The starting design was a 68-residue minibinder, modelled with a helix and two strands against its target, an L,D-TPase catalytic domain-containing protein from a marine sediment metagenome.

Starting design: QSPAERRRQRRALRRTLREALAVLRELGPESLYGRKVLQVLLVENARPSPDNPLEIVEATEEEIRAVQ

Target: MYPVSTSKYGVGNEKNSMKTPLGTHFIAEKIGDGAKIGTIFELCENTGEIAEIYTDAKDIKEDVITTRILWLKGIVPGVNEGEGVDSYNRHIYIHGSPEEGLIGTPASNGCIRMKNKDIIELFDSISEGTLVGIHE

Predicted starting complex, target first:
Amino acid sequence: MYPVSTSKYGVGNEKNSMKTPLGTHFIAEKIGDGAKIGTIFELCENTGEIAEIYTDAKDIKEDVITTRILWLKGIVPGVNEGEGVDSYNRHIYIHGSPEEGLIGTPASNGCIRMKNKDIIELFDSISEGTLVGIHE
Amino acid sequence: QSPAERRRQRRALRRTLREALAVLRELGPESLYGRKVLQVLLVENARPSPDNPLEIVEATEEEIRAVQ
């Protein structure tokens, strides 16, 4: 069991809603295998930079993706798969965050944030194709 | 984990498995099964709450059969 942060705007499947999508997904792509803890990713690419990790409850206001990315793909047509509601095309990830002190409270703009050590452990224990159920 | 939390977890698991099986019948059986159905990630209560965890949950063979 891992504490996570979902969207501060709540749940919703629509493109541009900034909400965390509901329903059944799977892990379509695992990105960042072997990267150092705190490695910053931009556009799903390893930048080579290492983020400072904050363990207190500070909001640094940047949406920084660190360490690992698990890219979600929805499987439910018209809910989280398809035009206007597609979690994959919305770039909904499970990923690490430098704002570890906020993990467990809603802080994202749709993605699911994890502590950097936790996302490594999760990433190493699952495969592409693993089912992901997101429920309220 | 309380008994109520476990019941909620198992309902969420069954819902996830049912949705996956519905798609399987349209896409072919091999596309979703294999080892992946035995481990399911659950993100429950995707609202602002300290009880908003991500869980690795293993489906039993009985649970997989029960949703077919």

The binder's first strand paired with the target strand running from Leu131 to His135. From it, Leu41 reached target Leu122, Thr130 and Val132, and Val43 reached target Ile112 and Ile134. On the first helix, Ala12, Arg15 and Thr16 gathered around target His135, while Glu19 hydrogen-bonded to the side chain and backbone of target Thr24. Further along, Leu54 formed a backbone hydrogen bond with target Tyr2.

Nothing here was measured: structures were computed, and binding changes reflect how a prediction model rated each mutant's interface.

R15M/L42A underperformed the starting design by a wide margin in silico. Arg15 had hydrogen-bonded to target His135, whereas Leu42 only grazed target Gly133 and His135. The mutant could not be placed reliably, and the two mutations could not be judged separately.

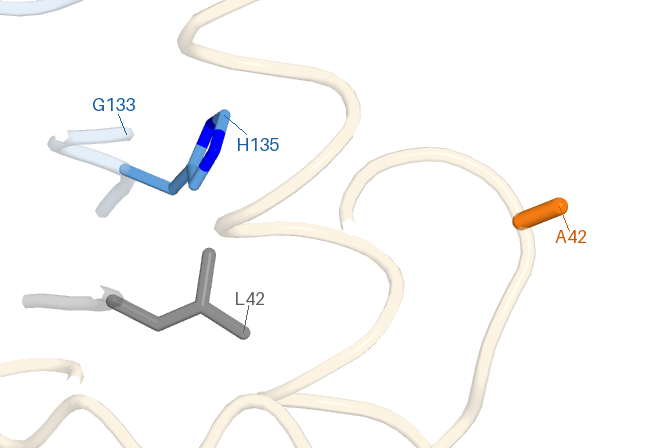
L42A overlaid on the earlier pose near target Gly133 and His135, with the old side chain gray, the new one orange and target residues blue. These views use one predicted model apiece and draw its polar contacts as dashes; a bond that most other predictions lack is treated as absent in the text.

With E19I/V37A, predicted affinity decreased sharply. Isoleucine could not supply Glu19's hydrogen bonds to target Thr24, and Val37 had only brushed target Leu131. The polar loss seemed the likelier cause, but no dependable pose emerged to support that.

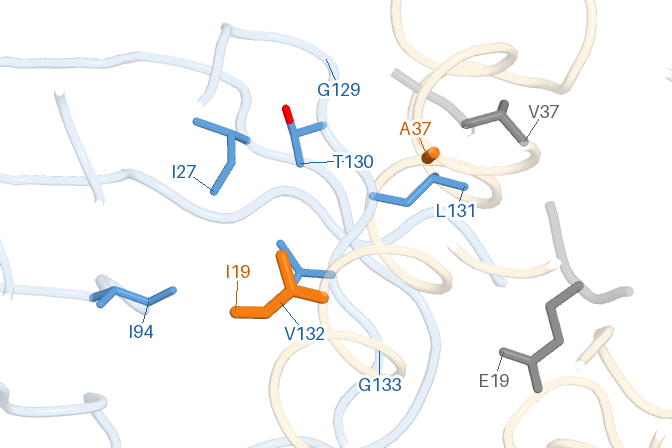
E19I/V37A overlaid on the earlier pose, with target Ile27, Ile94 and Gly129 through Gly133.

R15I/E19R also fell far below the starting design in silico. It removed the arginine beside target His135 and reversed the charge facing target Thr24, disturbing both polar sites of the helix at once. Its placement was uncertain.

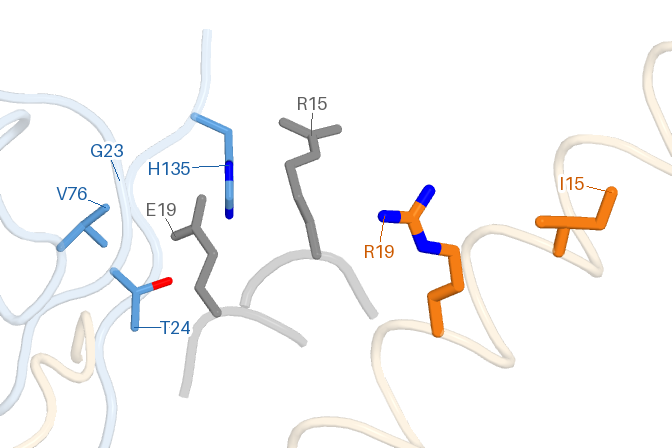
R15I/E19R overlaid on the earlier pose, near target Gly23, Thr24, Val76 and His135.

R15I alone caused a large decrease in predicted affinity, again without a trustworthy pose. A short, branched isoleucine probably could not replace arginine's long reach and polar tip at target His135.

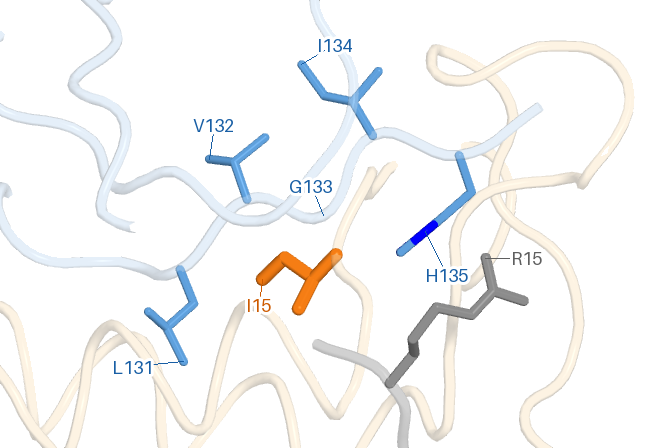
R15I overlaid on the earlier pose, beside target Leu131 through His135.

N45R/A46W underperformed badly in silico. Both original loop residues had made backbone hydrogen bonds with target His135. Bulkier side chains may have distorted this exit from the strand, although the mutant gave no reliable pose to inspect.

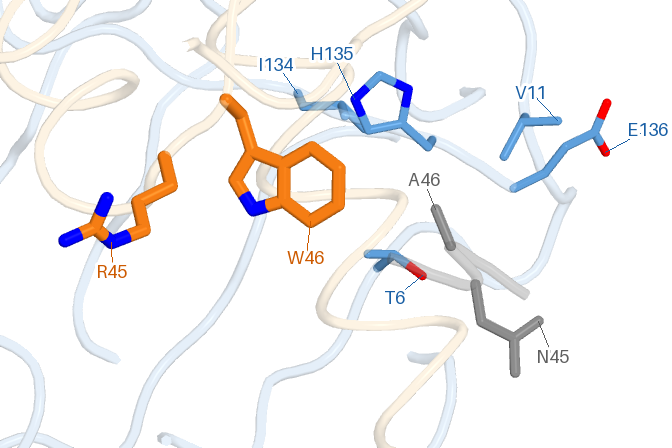
N45R/A46W overlaid on the earlier pose, with target Thr6, Val11, His135 and Glu136.

E55Q increased predicted affinity, and this mutant became the current lead. Glutamine lay against target Met1 as glutamate had, so the local contact did not explain the gain. Elsewhere, binder Gln39 gained hydrogen bonds to target Thr130 and the backbones of Ser125 and Ser127. Binder Leu54 switched its backbone partner from target Tyr2 to Val4, while Asn52 lost its bond to target Thr6 and Pro53 left target Met1. Removing the charge may have let this segment settle differently.

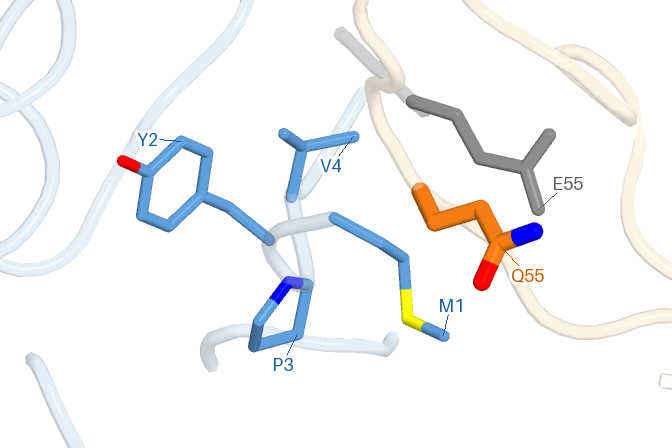
E55Q beside target Met1, Tyr2, Pro3 and Val4.

Q55I underperformed the current lead in silico. Isoleucine still touched target Met1, but binder Leu54 returned its backbone bond to target Tyr2 and lost contact with target Ser5 and Thr6. The branched, nonpolar side chain apparently favored the earlier arrangement.

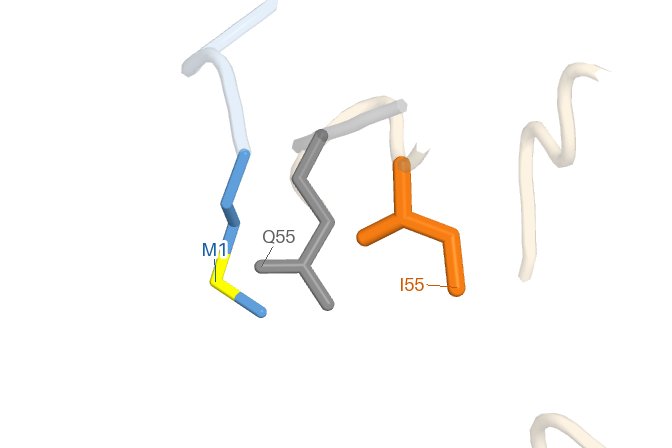
Q55I beside target Met1.

Predicted affinity decreased with E19Y. Tyrosine kept the contact with target Val76 but lost the hydrogen bonds and packing at target Thr24. An aromatic ring seemed a poor substitute for a carboxylate able to accept bonds from both backbone and hydroxyl.

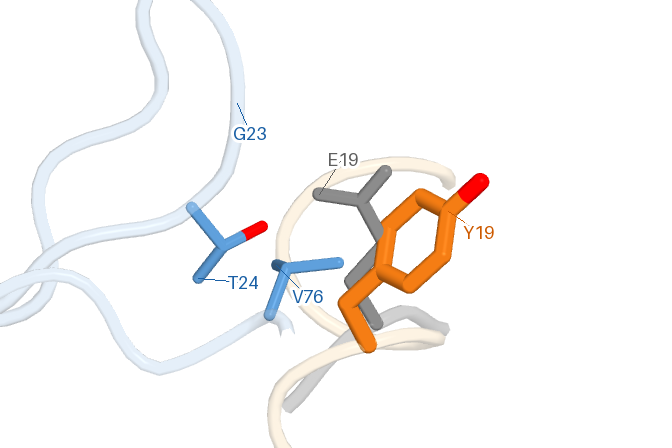
E19Y near target Gly23, Thr24 and Val76.

L54V left predicted affinity essentially unchanged and was not kept. Valine still touched target Val4 and Thr6, but gave up the backbone bond to Val4 and the contacts with target Ser5, Gly104 and Thr105. Binder Ile56 moved from target Tyr2 and Met114 to Ile94, a repacking that may have compensated.

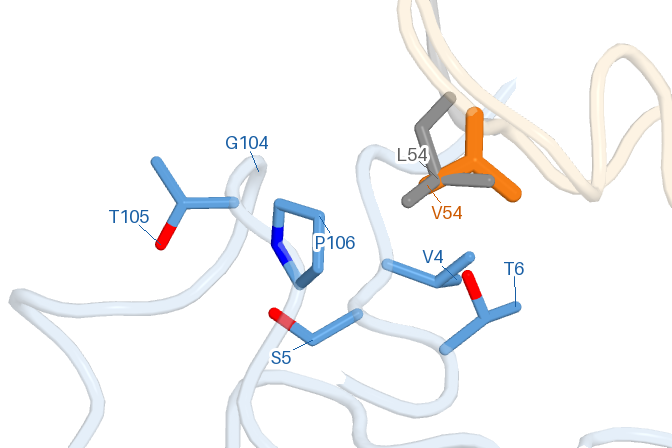
L54V with target Val4 through Thr6 and Gly104 through Pro106.

E19K lowered predicted affinity. Lysine rested against target Thr24 and Val76 without forming glutamate's hydrogen bonds, and a regained bond from binder Arg15 to target His135 did not make up the difference. As with tyrosine, packing alone seemed insufficient at position 19.

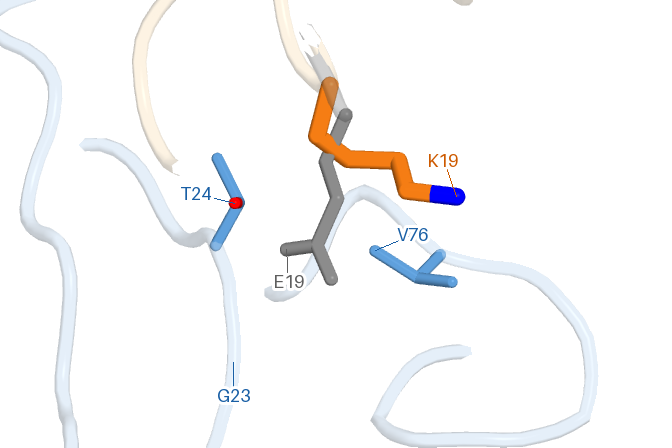
E19K near target Gly23, Thr24 and Val76.

E44I/P48Y outperformed the current lead in silico and was carried forward with E55Q. Glu44 had only skimmed target His135, but Ile44 took over the role first held by Val43, contacting target Ile112, Val132 and Ile134 and pairing with the backbone of target Gly133 and His135. Binder Leu42 now reached target Leu122, and Leu41 reached target Leu131, indicating that the strand had slid by one residue. Tyr48 lost proline's contact with target Pro106 and scarcely met target Gly104. Isoleucine plausibly suited the hydrophobic patch, but neither mutation was tested alone.

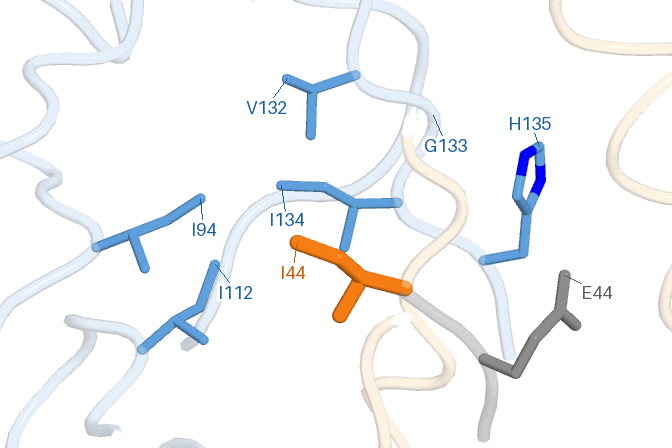
E44I among target Ile94, Ile112 and Val132 through His135.

V37R brought a steep decrease in predicted affinity. In the shifted arrangement Val37 had rested on target Leu131, whereas arginine found no lasting partner. Binder Arg47 also lost its salt bridge to target Glu136, and Ala46 its bond to target Thr6. This arrangement may have relied on a nonpolar residue at position 37.

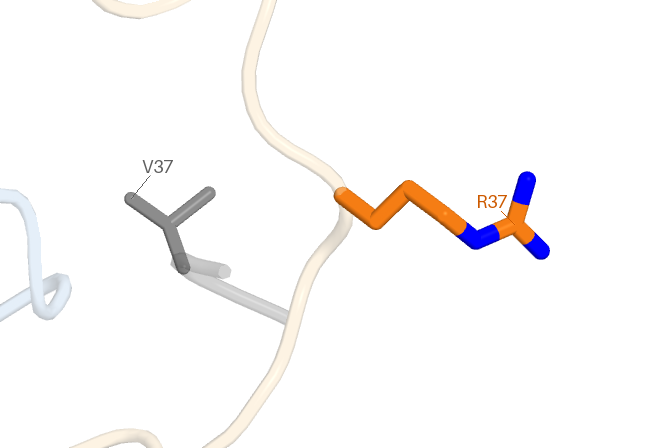
V37R, with no target residue near enough to draw.

E19R/L42V strongly underperformed the current lead in silico. Arg19 lost the hydrogen bonds to target Thr24 and only brushed target His135. Val42 gave up leucine's contacts with target Leu122, Thr130 and Val132, along with its backbone pairing, and binder Ala12 and Arg15 came away from target His135. Helix and strand were both disturbed, so either mutation could have contributed.

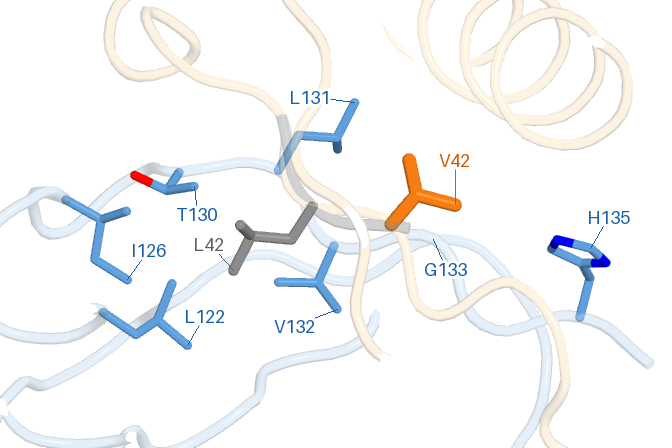
L42V with target Leu122, Ile126, Thr130 through Gly133, and His135.

P29G/V37R raised predicted affinity and became the current lead. Position 29 had no stable target contact before or after, and Arg37 traded valine's contact with target Leu131 for a glancing one with target Ser125. Binder Gln39 engaged target Ser125, Ile126 and Thr130, while Leu42 left target Leu122, consistent with the strand sliding back to its original register. Since V37R alone had fared so poorly, glycine evidently changed its effect, perhaps by loosening the loop. P29G was not tested alone.

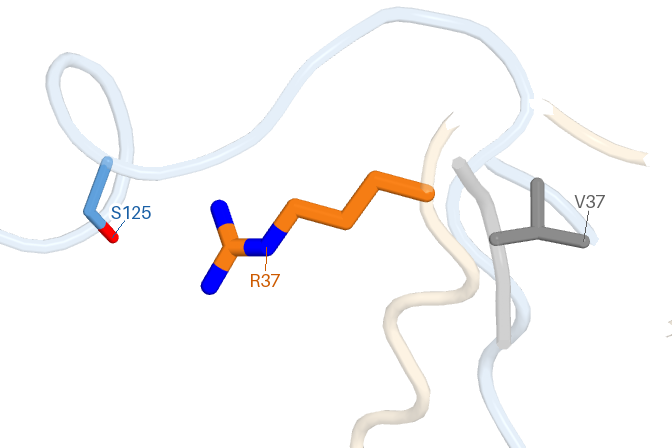
V37R beside target Ser125.

For A12V/K36L, predicted affinity decreased. Val12 touched target Gly133 and His135 but lacked alanine's backbone hydrogen bond to His135. Leu36 reached target Phe26 and Leu131, where lysine had made no lasting contact. Meanwhile, binder Arg15 lost its packing and Thr16 its hydrogen bond at target His135, and Glu19 lost its bond to the backbone of target Thr24. The new nonpolar contacts apparently did not repay the disturbance to the helix.

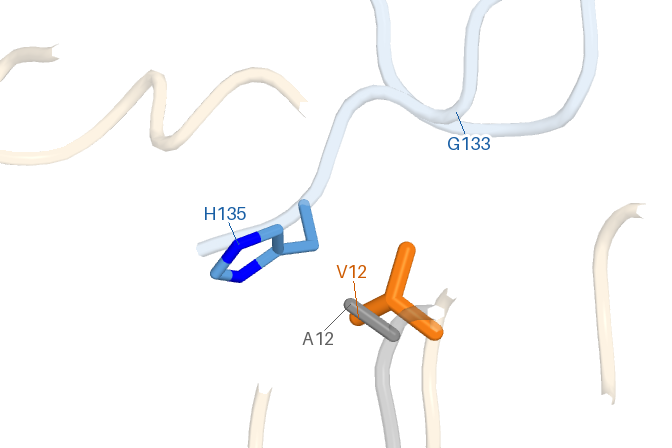
A12V beside target Gly133 and His135.

K36L by itself also underperformed in silico. This time leucine, like lysine, found no steady partner, and the binder shifted. Leu54 paired with target Tyr2 again, and Gln39 lost its hold on target Ser125, Ile126 and Thr130. The cost appeared to be indirect.

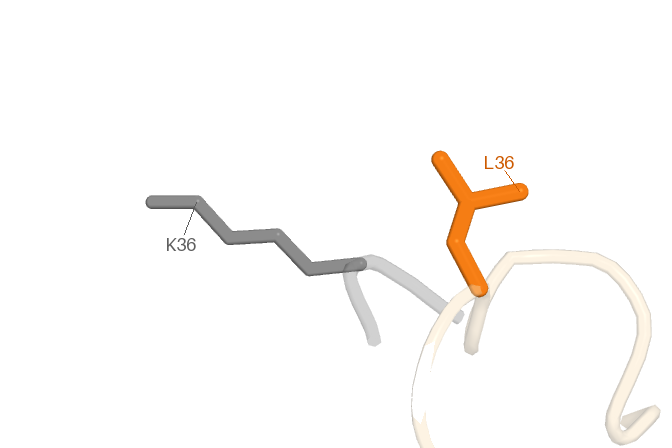
K36L, with no target residue within drawing distance.

Q55M/E58D decreased predicted affinity. Methionine kept glutamine's contact with target Met1, the shorter Asp58 lost a faint contact with target Ser125, and binder Gln39 left target Ile126. These small differences did not clearly explain the result.

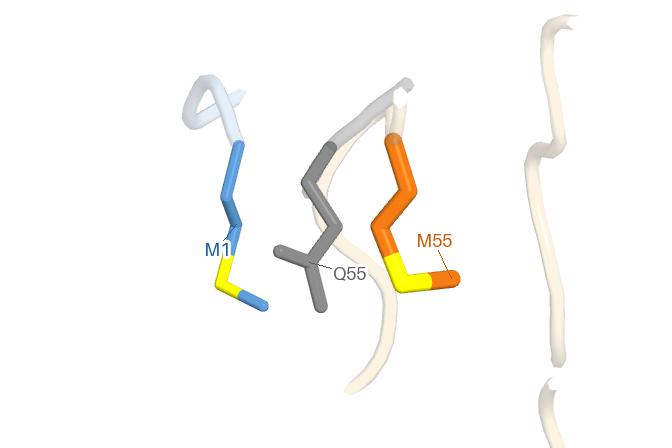
Q55M beside target Met1.

The best design overall carried P29G/V37R/E44I/P48Y/E55Q. It far outperformed the starting design in silico, with a confidently predicted interface.

Final design: QSPAERRRQRRALRRTLREALAVLRELGGESLYGRKRLQVLLVINARYSPDNPLQIVEATEEEIRAVQ

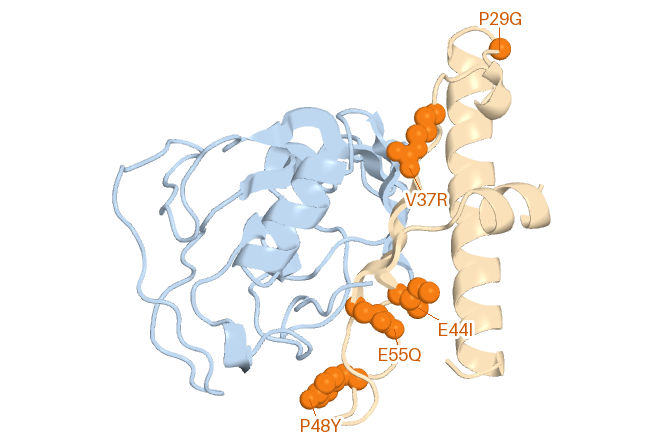
The final complex, with the target pale blue, the binder pale orange and side chains that differ from the start as orange spheres.

Taken together, the predictions favored a binder strand paired with target Leu131 through His135, with aliphatic side chains facing the target's Leu122/Val132 and Ile112/Ile134 patches. Leu41 and Val43 filled those roles in the final design, supported by a polar Gln39 bonded to the backbone of target Ser125. On the helix, the predictions favored a small Ala12, a long Arg15 and a hydrogen-bonding Thr16 around target His135, with the carboxylate of Glu19 at target Thr24. Near the target's N-terminus, they favored nonpolar Leu54 and Ile56 paired with target Val4 and Tyr2, tolerated valine at 54, and preferred a neutral, polar glutamine at 55 to glutamate or isoleucine.

The predictions disfavored nonpolar replacements for binder Arg15, every replacement tried for Glu19, bulky residues at 45 and 46 together, and leucine at 36. Arginine at 37 was favored only alongside glycine at 29, so even loop residues with little target contact had to be judged in combination.